Redesigning a Minibinder for a DUF4325 Domain

The target, a DUF4325 domain-containing protein from Rhodobacterales, has the sequence: MTKIDLVRLTKNKVRMLTGQIRGVESRALYSLDELEASGSPIQICAPESLEAITTSFVQGFLGATVYERGDEAVDALYDFSLLPKTLEDDFRVGIERLKLHSAARRRESP

The starting minibinder, 91 residues long, has the sequence: MEDKKELMKLIKKLDKYFIENKDFRKLEDVFEKLQEKESKKAWKVFKKEMKKFKKYFEKNKDKDKKELEKKLKKFVKKLEKEVYEILEEEQ

The site centres on a target loop running from Lys13 to Gly19, with a second stretch, Glu51 to Ser56, alongside it and Arg22, Asp90, Arg97 and His101 nearby. The binder meets this surface with its first two helices and the loop between them. All structures and binding effects described here are computed estimates that only experiments could confirm. Each mutant is built from, and compared with, the best design so far, called the reference. Residues belong to the binder unless assigned to the target.

The first mutant combines Lys16 to Leu with Phe31 to Tyr. Lys16 hydrogen bonds through its backbone to target Arg97, and Phe31 rests against target Met16. Predicted binding is essentially unchanged, and neither edit is kept. Leu16 gives up the hydrogen bond and leans on target Thr55, while Tyr31 preserves an aromatic ring beside the methionine.

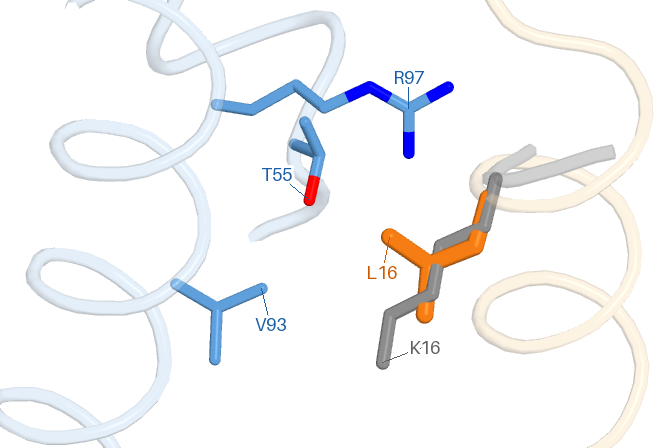
Lys16 to Leu near target Thr55, Val93 and Arg97, with the old side chain in gray, the new one in orange and target residues in blue. Here and below, any dashes link polar atoms that lie close in one sampled model; the discussion ignores those that don't recur across predictions.

Next comes Lys4 to Tyr. This lysine, in the first helix, holds its positive charge close to that of target Arg15. The modelled interface is no better and no worse, so the reference stands. The tyrosine removes the like charge and lies against the arginine, and these favorable-looking contacts do not explain the lack of gain.

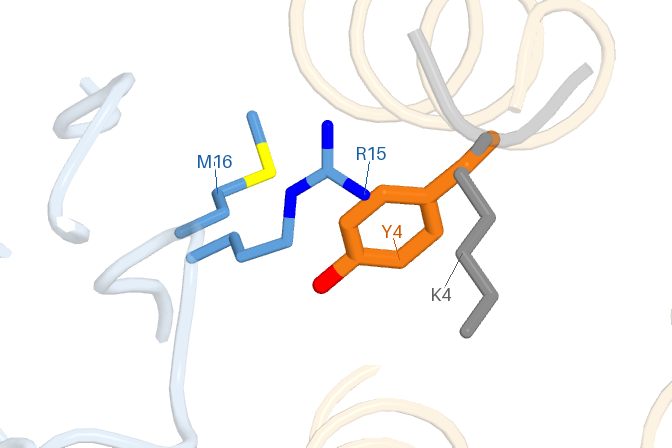
Lys4 to Tyr, with target Arg15 and Met16.

Met1 to Trp is paired with Arg25 to Ser. The terminal methionine has no lasting contact with the target, whereas Arg25, in the second helix, hydrogen bonds to target Gln20. The mutant is a comparable predicted binder and is set aside. Trp1 reaches target Arg15, and Ser25 loses touch with the target. Either both changes matter little or they cancel.

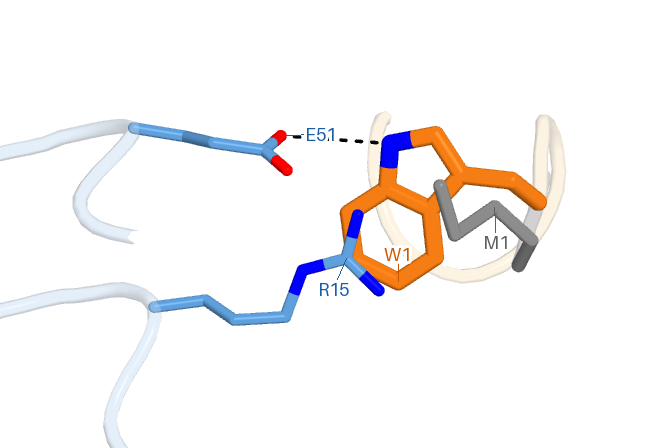
Met1 to Trp, with target Arg15 and Glu51.

Another pair is Lys5 to Ser and Glu32 to Arg. Lys5 only grazes target Arg15 and Glu51, while Glu32 lies against target Arg22 and forms a salt bridge with it. The modelled interface holds level, and the reference is retained. Arg32 finds no steady partner, and Glu28 gains a hydrogen bond to target Ser56. The salt bridge appears dispensable, at least in this combination.

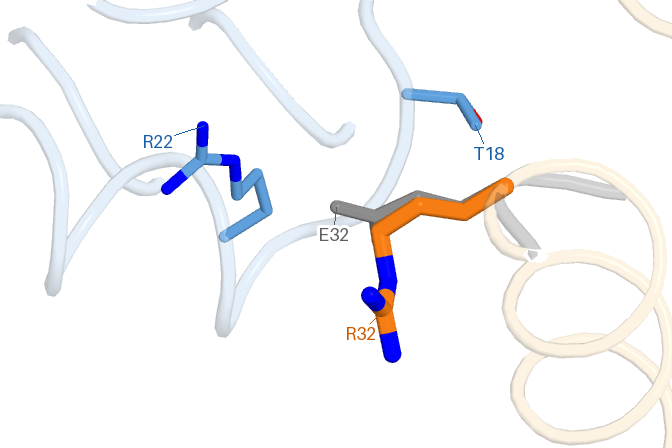
Glu32 to Arg, with target Thr18 and Arg22.

The edit Lys4 to Met again replaces the positive charge facing target Arg15. This mutant is a better predicted binder and becomes the reference. Met4 packs against the arginine, and neighbouring Lys5 now forms a salt bridge with target Glu51. Since tyrosine also removed the charge, relief of repulsion cannot be the whole explanation. The slimmer, flexible methionine may fit better and let Lys5 reach its partner.

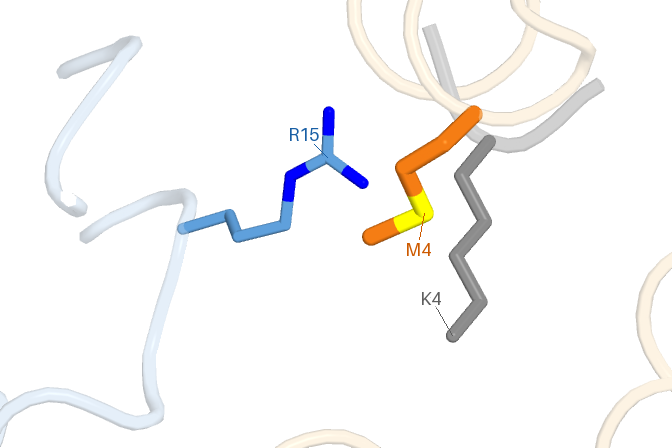
Lys4 to Met, with target Arg15.

Met8 to His is tested together with Gln35 to Glu. Met8 sits against target Arg15, Met16 and Glu51. Gln35 touches target Val14 and hydrogen bonds to the backbone of target Arg15 and Met16. The modelled interface deteriorates, and both edits are dropped. His8 keeps the old contacts and adds target Ala52, but Glu35 loses the bond to target Met16, and the Lys5 salt bridge disappears. Glutamate lacks glutamine's hydrogen bond donor, a plausible cause, although the two edits cannot be separated here.

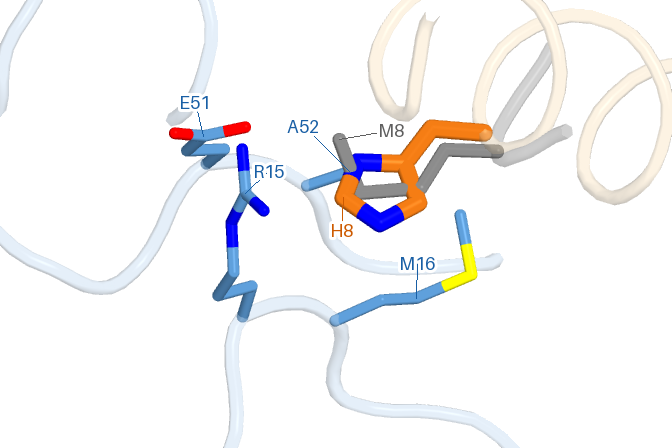
Met8 to His, with target Arg15, Met16, Glu51 and Ala52.

Glu20 to Asp shortens an acidic side chain in the connecting loop, which in this reference just brushes target Gln20. Predicted binding stays about where it was, and Glu20 remains. The aspartate makes only glancing contact with target Gln20 and Gln59, so little seems to depend on this side chain's length here.

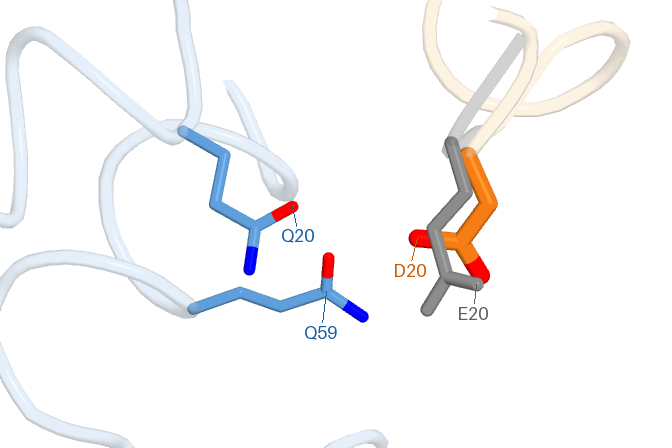
Glu20 to Asp, with target Gln20 and Gln59.

Met8 to Ile puts a branched hydrophobic residue where methionine meets target Arg15, Met16 and Glu51. The result is an equivalent predicted binder, and the reference does not change. Ile8 still packs on target Met16 and Glu51. Nearby, Asp15 trades its hydrogen bonds to target Ser56 for a new one to target Thr55, one of several shifts with no apparent net effect.

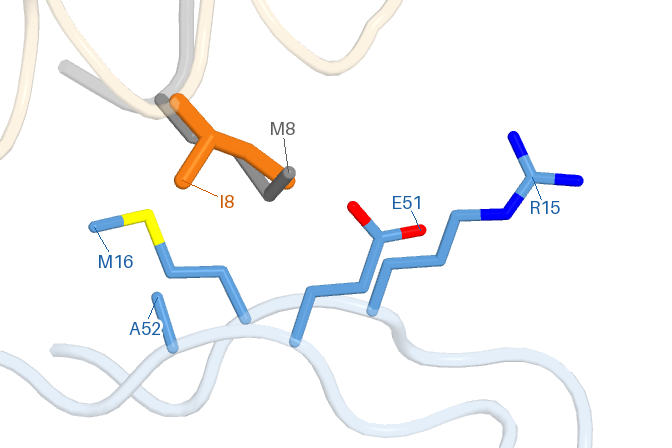
Met8 to Ile, with target Arg15, Met16, Glu51 and Ala52.

Phe31 to Lys replaces the ring that lies against target Met16 with a charged chain. The modelled interface deteriorates sharply, and the edit is rejected. Lys31 hydrogen bonds to target Thr18 and the backbone of target Met16, but the packing on the methionine is gone, as is the bond from Gln35 to the backbone of target Arg15. New polar contacts seem a poor exchange for nonpolar cover, particularly as lysine is costly to withdraw from water.

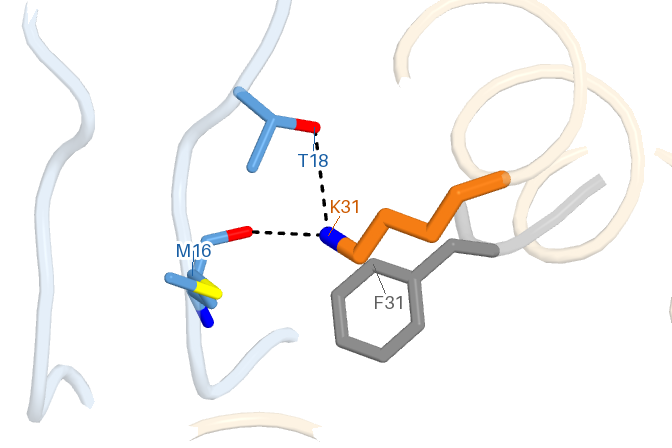
Phe31 to Lys, with target Met16 and Thr18.

The next mutant carries Ile11 to Val and Gln35 to Ile. Ile11 is another neighbour of target Met16, and Gln35 bonds to the backbone of the same target loop. It is a far poorer predicted binder and is discarded. No reliable bound arrangement emerges, so its contacts cannot be described. Valine is shorter than isoleucine, and the isoleucine side chain cannot hydrogen bond, so either edit or both could be responsible.

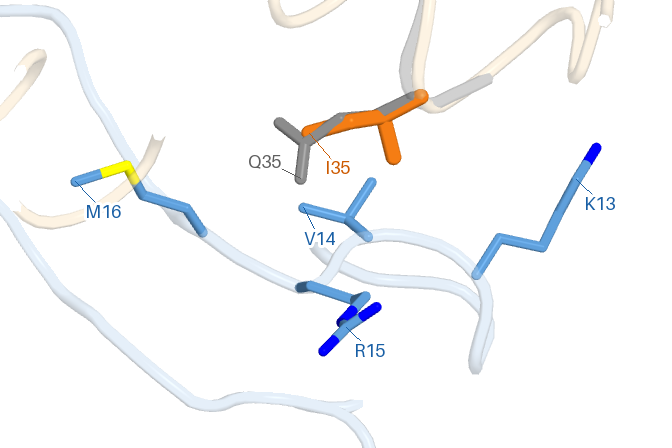
Gln35 to Ile, with the mutant laid onto the reference's pose beside target Lys13, Val14, Arg15 and Met16.

Asp15 to Tyr alters a first-helix residue that touches target Thr54 and Ser56, hydrogen bonding to the backbone of target Thr55 and to both backbone and side chain of target Ser56. The modelled interface deteriorates greatly, so the aspartate stays. Tyr15 packs on target Thr55 but makes none of those bonds, and Glu28 loses its bond to the backbone of target Gly19. The ring is probably too bulky to place a polar group against this stretch.

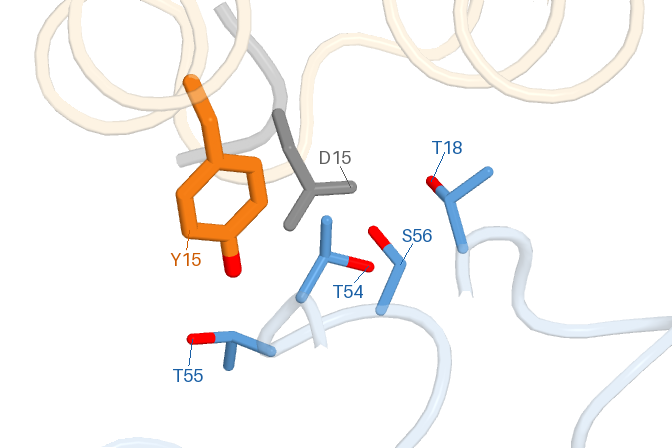
Asp15 to Tyr, with target Thr18, Thr54, Thr55 and Ser56.

Asp15 to Gln changes the same partner of target Thr54, Thr55 and Ser56 to a neutral amide. The modelled interface improves, and this mutant takes over as the reference. Gln15 packs on both threonines and hydrogen bonds to the backbone and side chain of target Thr55, while Glu28 gains a bond to target Thr54. Unlike tyrosine, glutamine is slender enough to keep a backbone bond, and it may be easier to bury than aspartate.

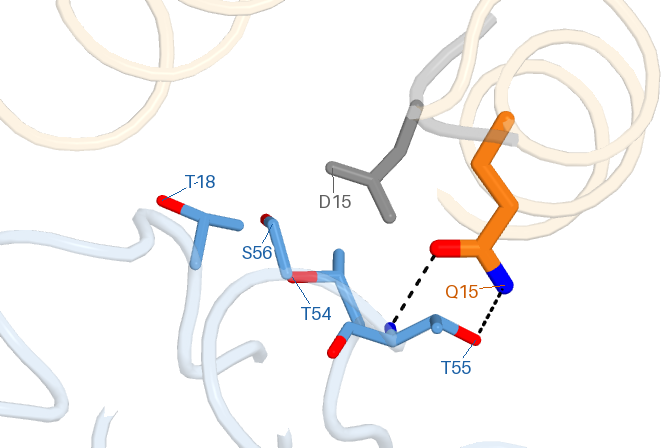
Asp15 to Gln, with target Thr18, Thr54, Thr55 and Ser56.

Arg25 to Asp reverses the charge of the residue that hydrogen bonds to target Gln20. The mutant is a much poorer predicted binder and is not adopted. Asp25 has no steady target contact, and Ile19 comes away from target Thr55. The earlier mutant with Ser25 also lacked the hydrogen bond without a net penalty, so the negative charge is the likelier problem, perhaps because Glu20 and Glu28 are close by.

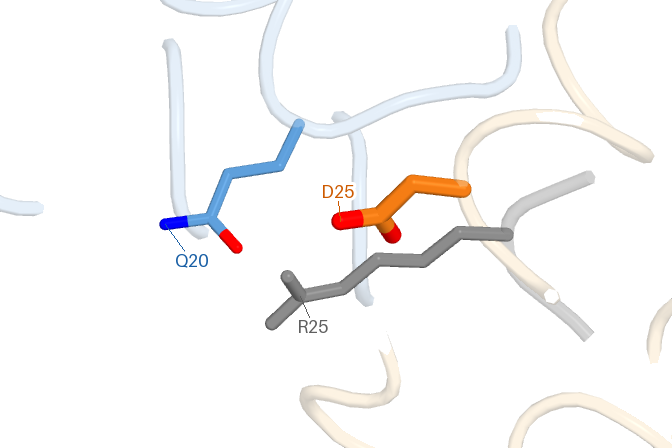
Arg25 to Asp, with target Gln20.

Phe31 to Ile keeps the side chain beside target Met16 hydrophobic but removes its ring. The modelled interface deteriorates, and phenylalanine is retained. Ile31 still touches the methionine, but Lys5 and Met8 lose their contacts with target Glu51. Taken with the tyrosine and lysine mutants, this suggests that a broad aromatic face seats the binder better than a smaller greasy group.

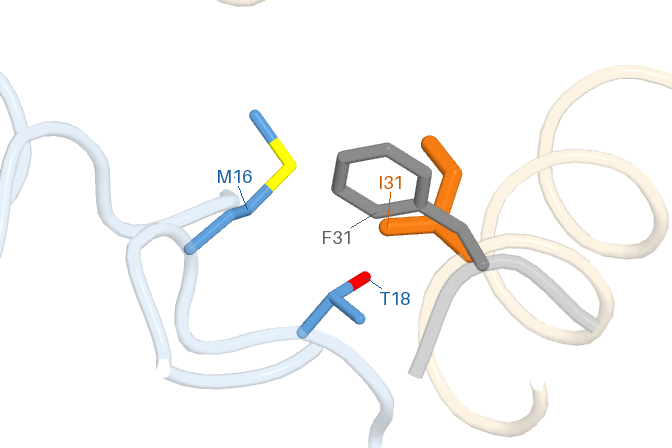
Phe31 to Ile, with target Met16 and Thr18.

Met8 to Ile is now combined with Glu32 to Gln. Met8 adjoins target Arg15, Met16 and Glu51, and Glu32 is salt-bridged to target Arg22. The pair gives a better predicted binder, which becomes the reference. Ile8 keeps the methionine's partners. Gln32 still lies against the arginine and hydrogen bonds to the backbone and side chain of target Thr18, while Glu20 gains a salt bridge to target Arg97. Ile8 alone made no difference earlier, which points toward Gln32, but that test preceded Gln15, so the credit remains uncertain.

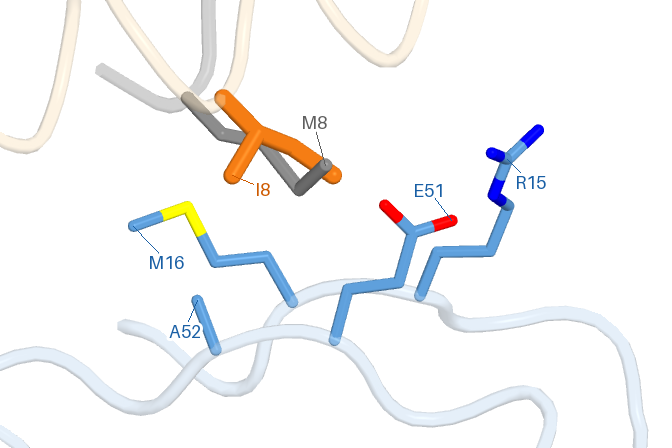
Met8 to Ile, with target Arg15, Met16, Glu51 and Ala52.

Glu28 to Lys reverses a charge in the second helix. Glu28 packs among target Thr18, Gly19 and Thr54, and its hydrogen bond partners include the backbone of target Gly19 as well as target Thr54 and Ser56. Predicted binding falls steeply, and the edit is abandoned. Of these bonds, Lys28 keeps only the one to Ser56. A carboxylate accepts hydrogen bonds from backbone amides and hydroxyls, a role that lysine's donor group presumably cannot fill.

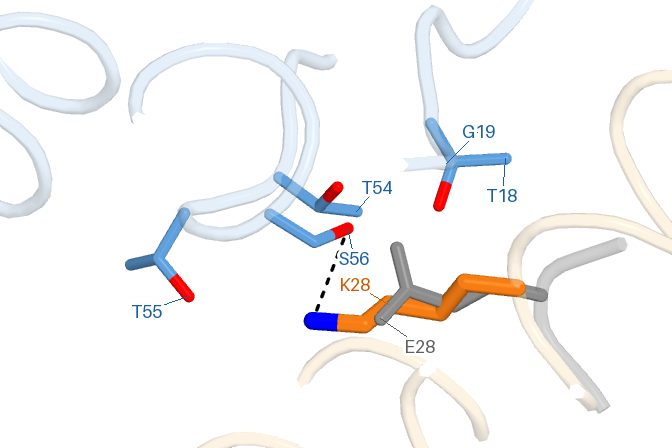
Glu28 to Lys, with target Thr18, Gly19, Thr54, Thr55 and Ser56.

Arg25 to Lys offers target Gln20 a different positively charged partner. The modelled interface is much the same, and the reference keeps its arginine. Lys25 preserves the hydrogen bond, and Glu38 picks up a salt bridge to target Lys13 without evident benefit. The position seems to have no special need for arginine.

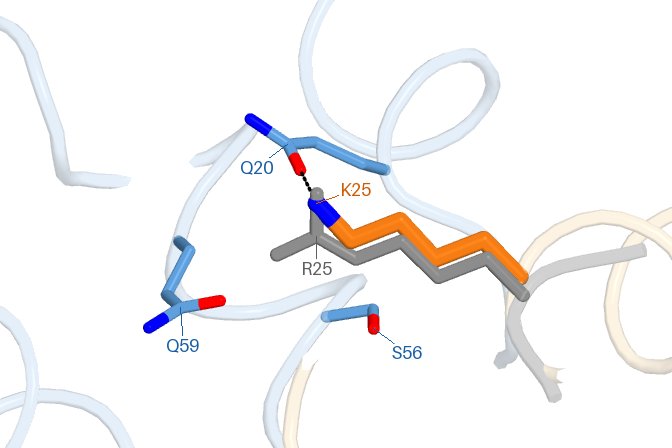
Arg25 to Lys, with target Gln20, Ser56 and Gln59.

Gln35 to Arg lengthens and charges the residue that touches target Val14 and bonds to the backbone of target Arg15 and Met16. This mutant is a far poorer predicted binder and is rejected. It yields no dependable bound structure. As a single edit, it shows that position 35 is sensitive in its own right. Glutamine's amide can both donate and accept hydrogen bonds with a backbone, an ability that the glutamate, isoleucine and arginine side chains all lack.

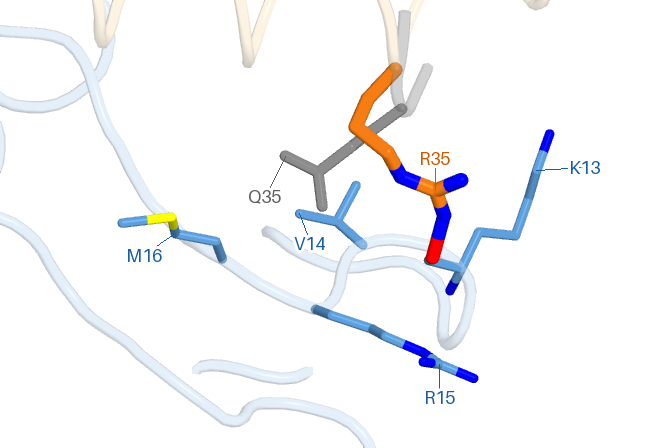
Gln35 to Arg, with target Lys13, Val14, Arg15 and Met16.

The best design carries Lys4 to Met, Met8 to Ile, Asp15 to Gln and Glu32 to Gln. It is a far better predicted binder than the starting design, and its interface is modelled with confidence.

Its sequence is: MEDMKELIKLIKKLQKYFIENKDFRKLEDVFQKLQEKESKKAWKVFKKEMKKFKKYFEKNKDKDKKELEKKLKKFVKKLEKEVYEILEEEQ

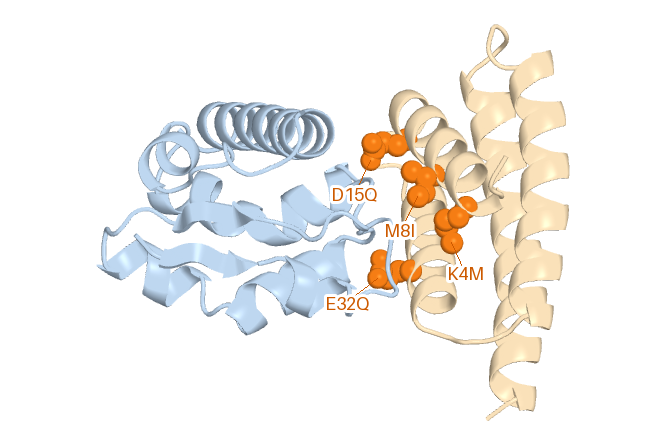
The final complex, with the target in pale blue, the binder in pale orange and the side chains that differ from the start as orange spheres.

For this target, the predictions favor hydrophobic cover around its Met16, supplied by an aromatic ring at binder position 31 together with Ile11 and isoleucine or methionine at position 8. At position 4, methionine suits target Arg15 better than lysine or tyrosine does.

Around that core, the predictions favor side chains that hydrogen bond to exposed backbone and hydroxyl groups. These are Gln35 for the backbone of target Arg15 and Met16, Glu28 for target Gly19, Thr54 and Ser56, Gln15 for target Thr55 and, less certainly, Gln32 for target Thr18. Position 25 accepts either arginine or lysine. The changes to avoid are a bulky ring at 15, a negative charge at 25, a positive charge at 28, loss of the ring at 31 and replacement of the glutamine at 35.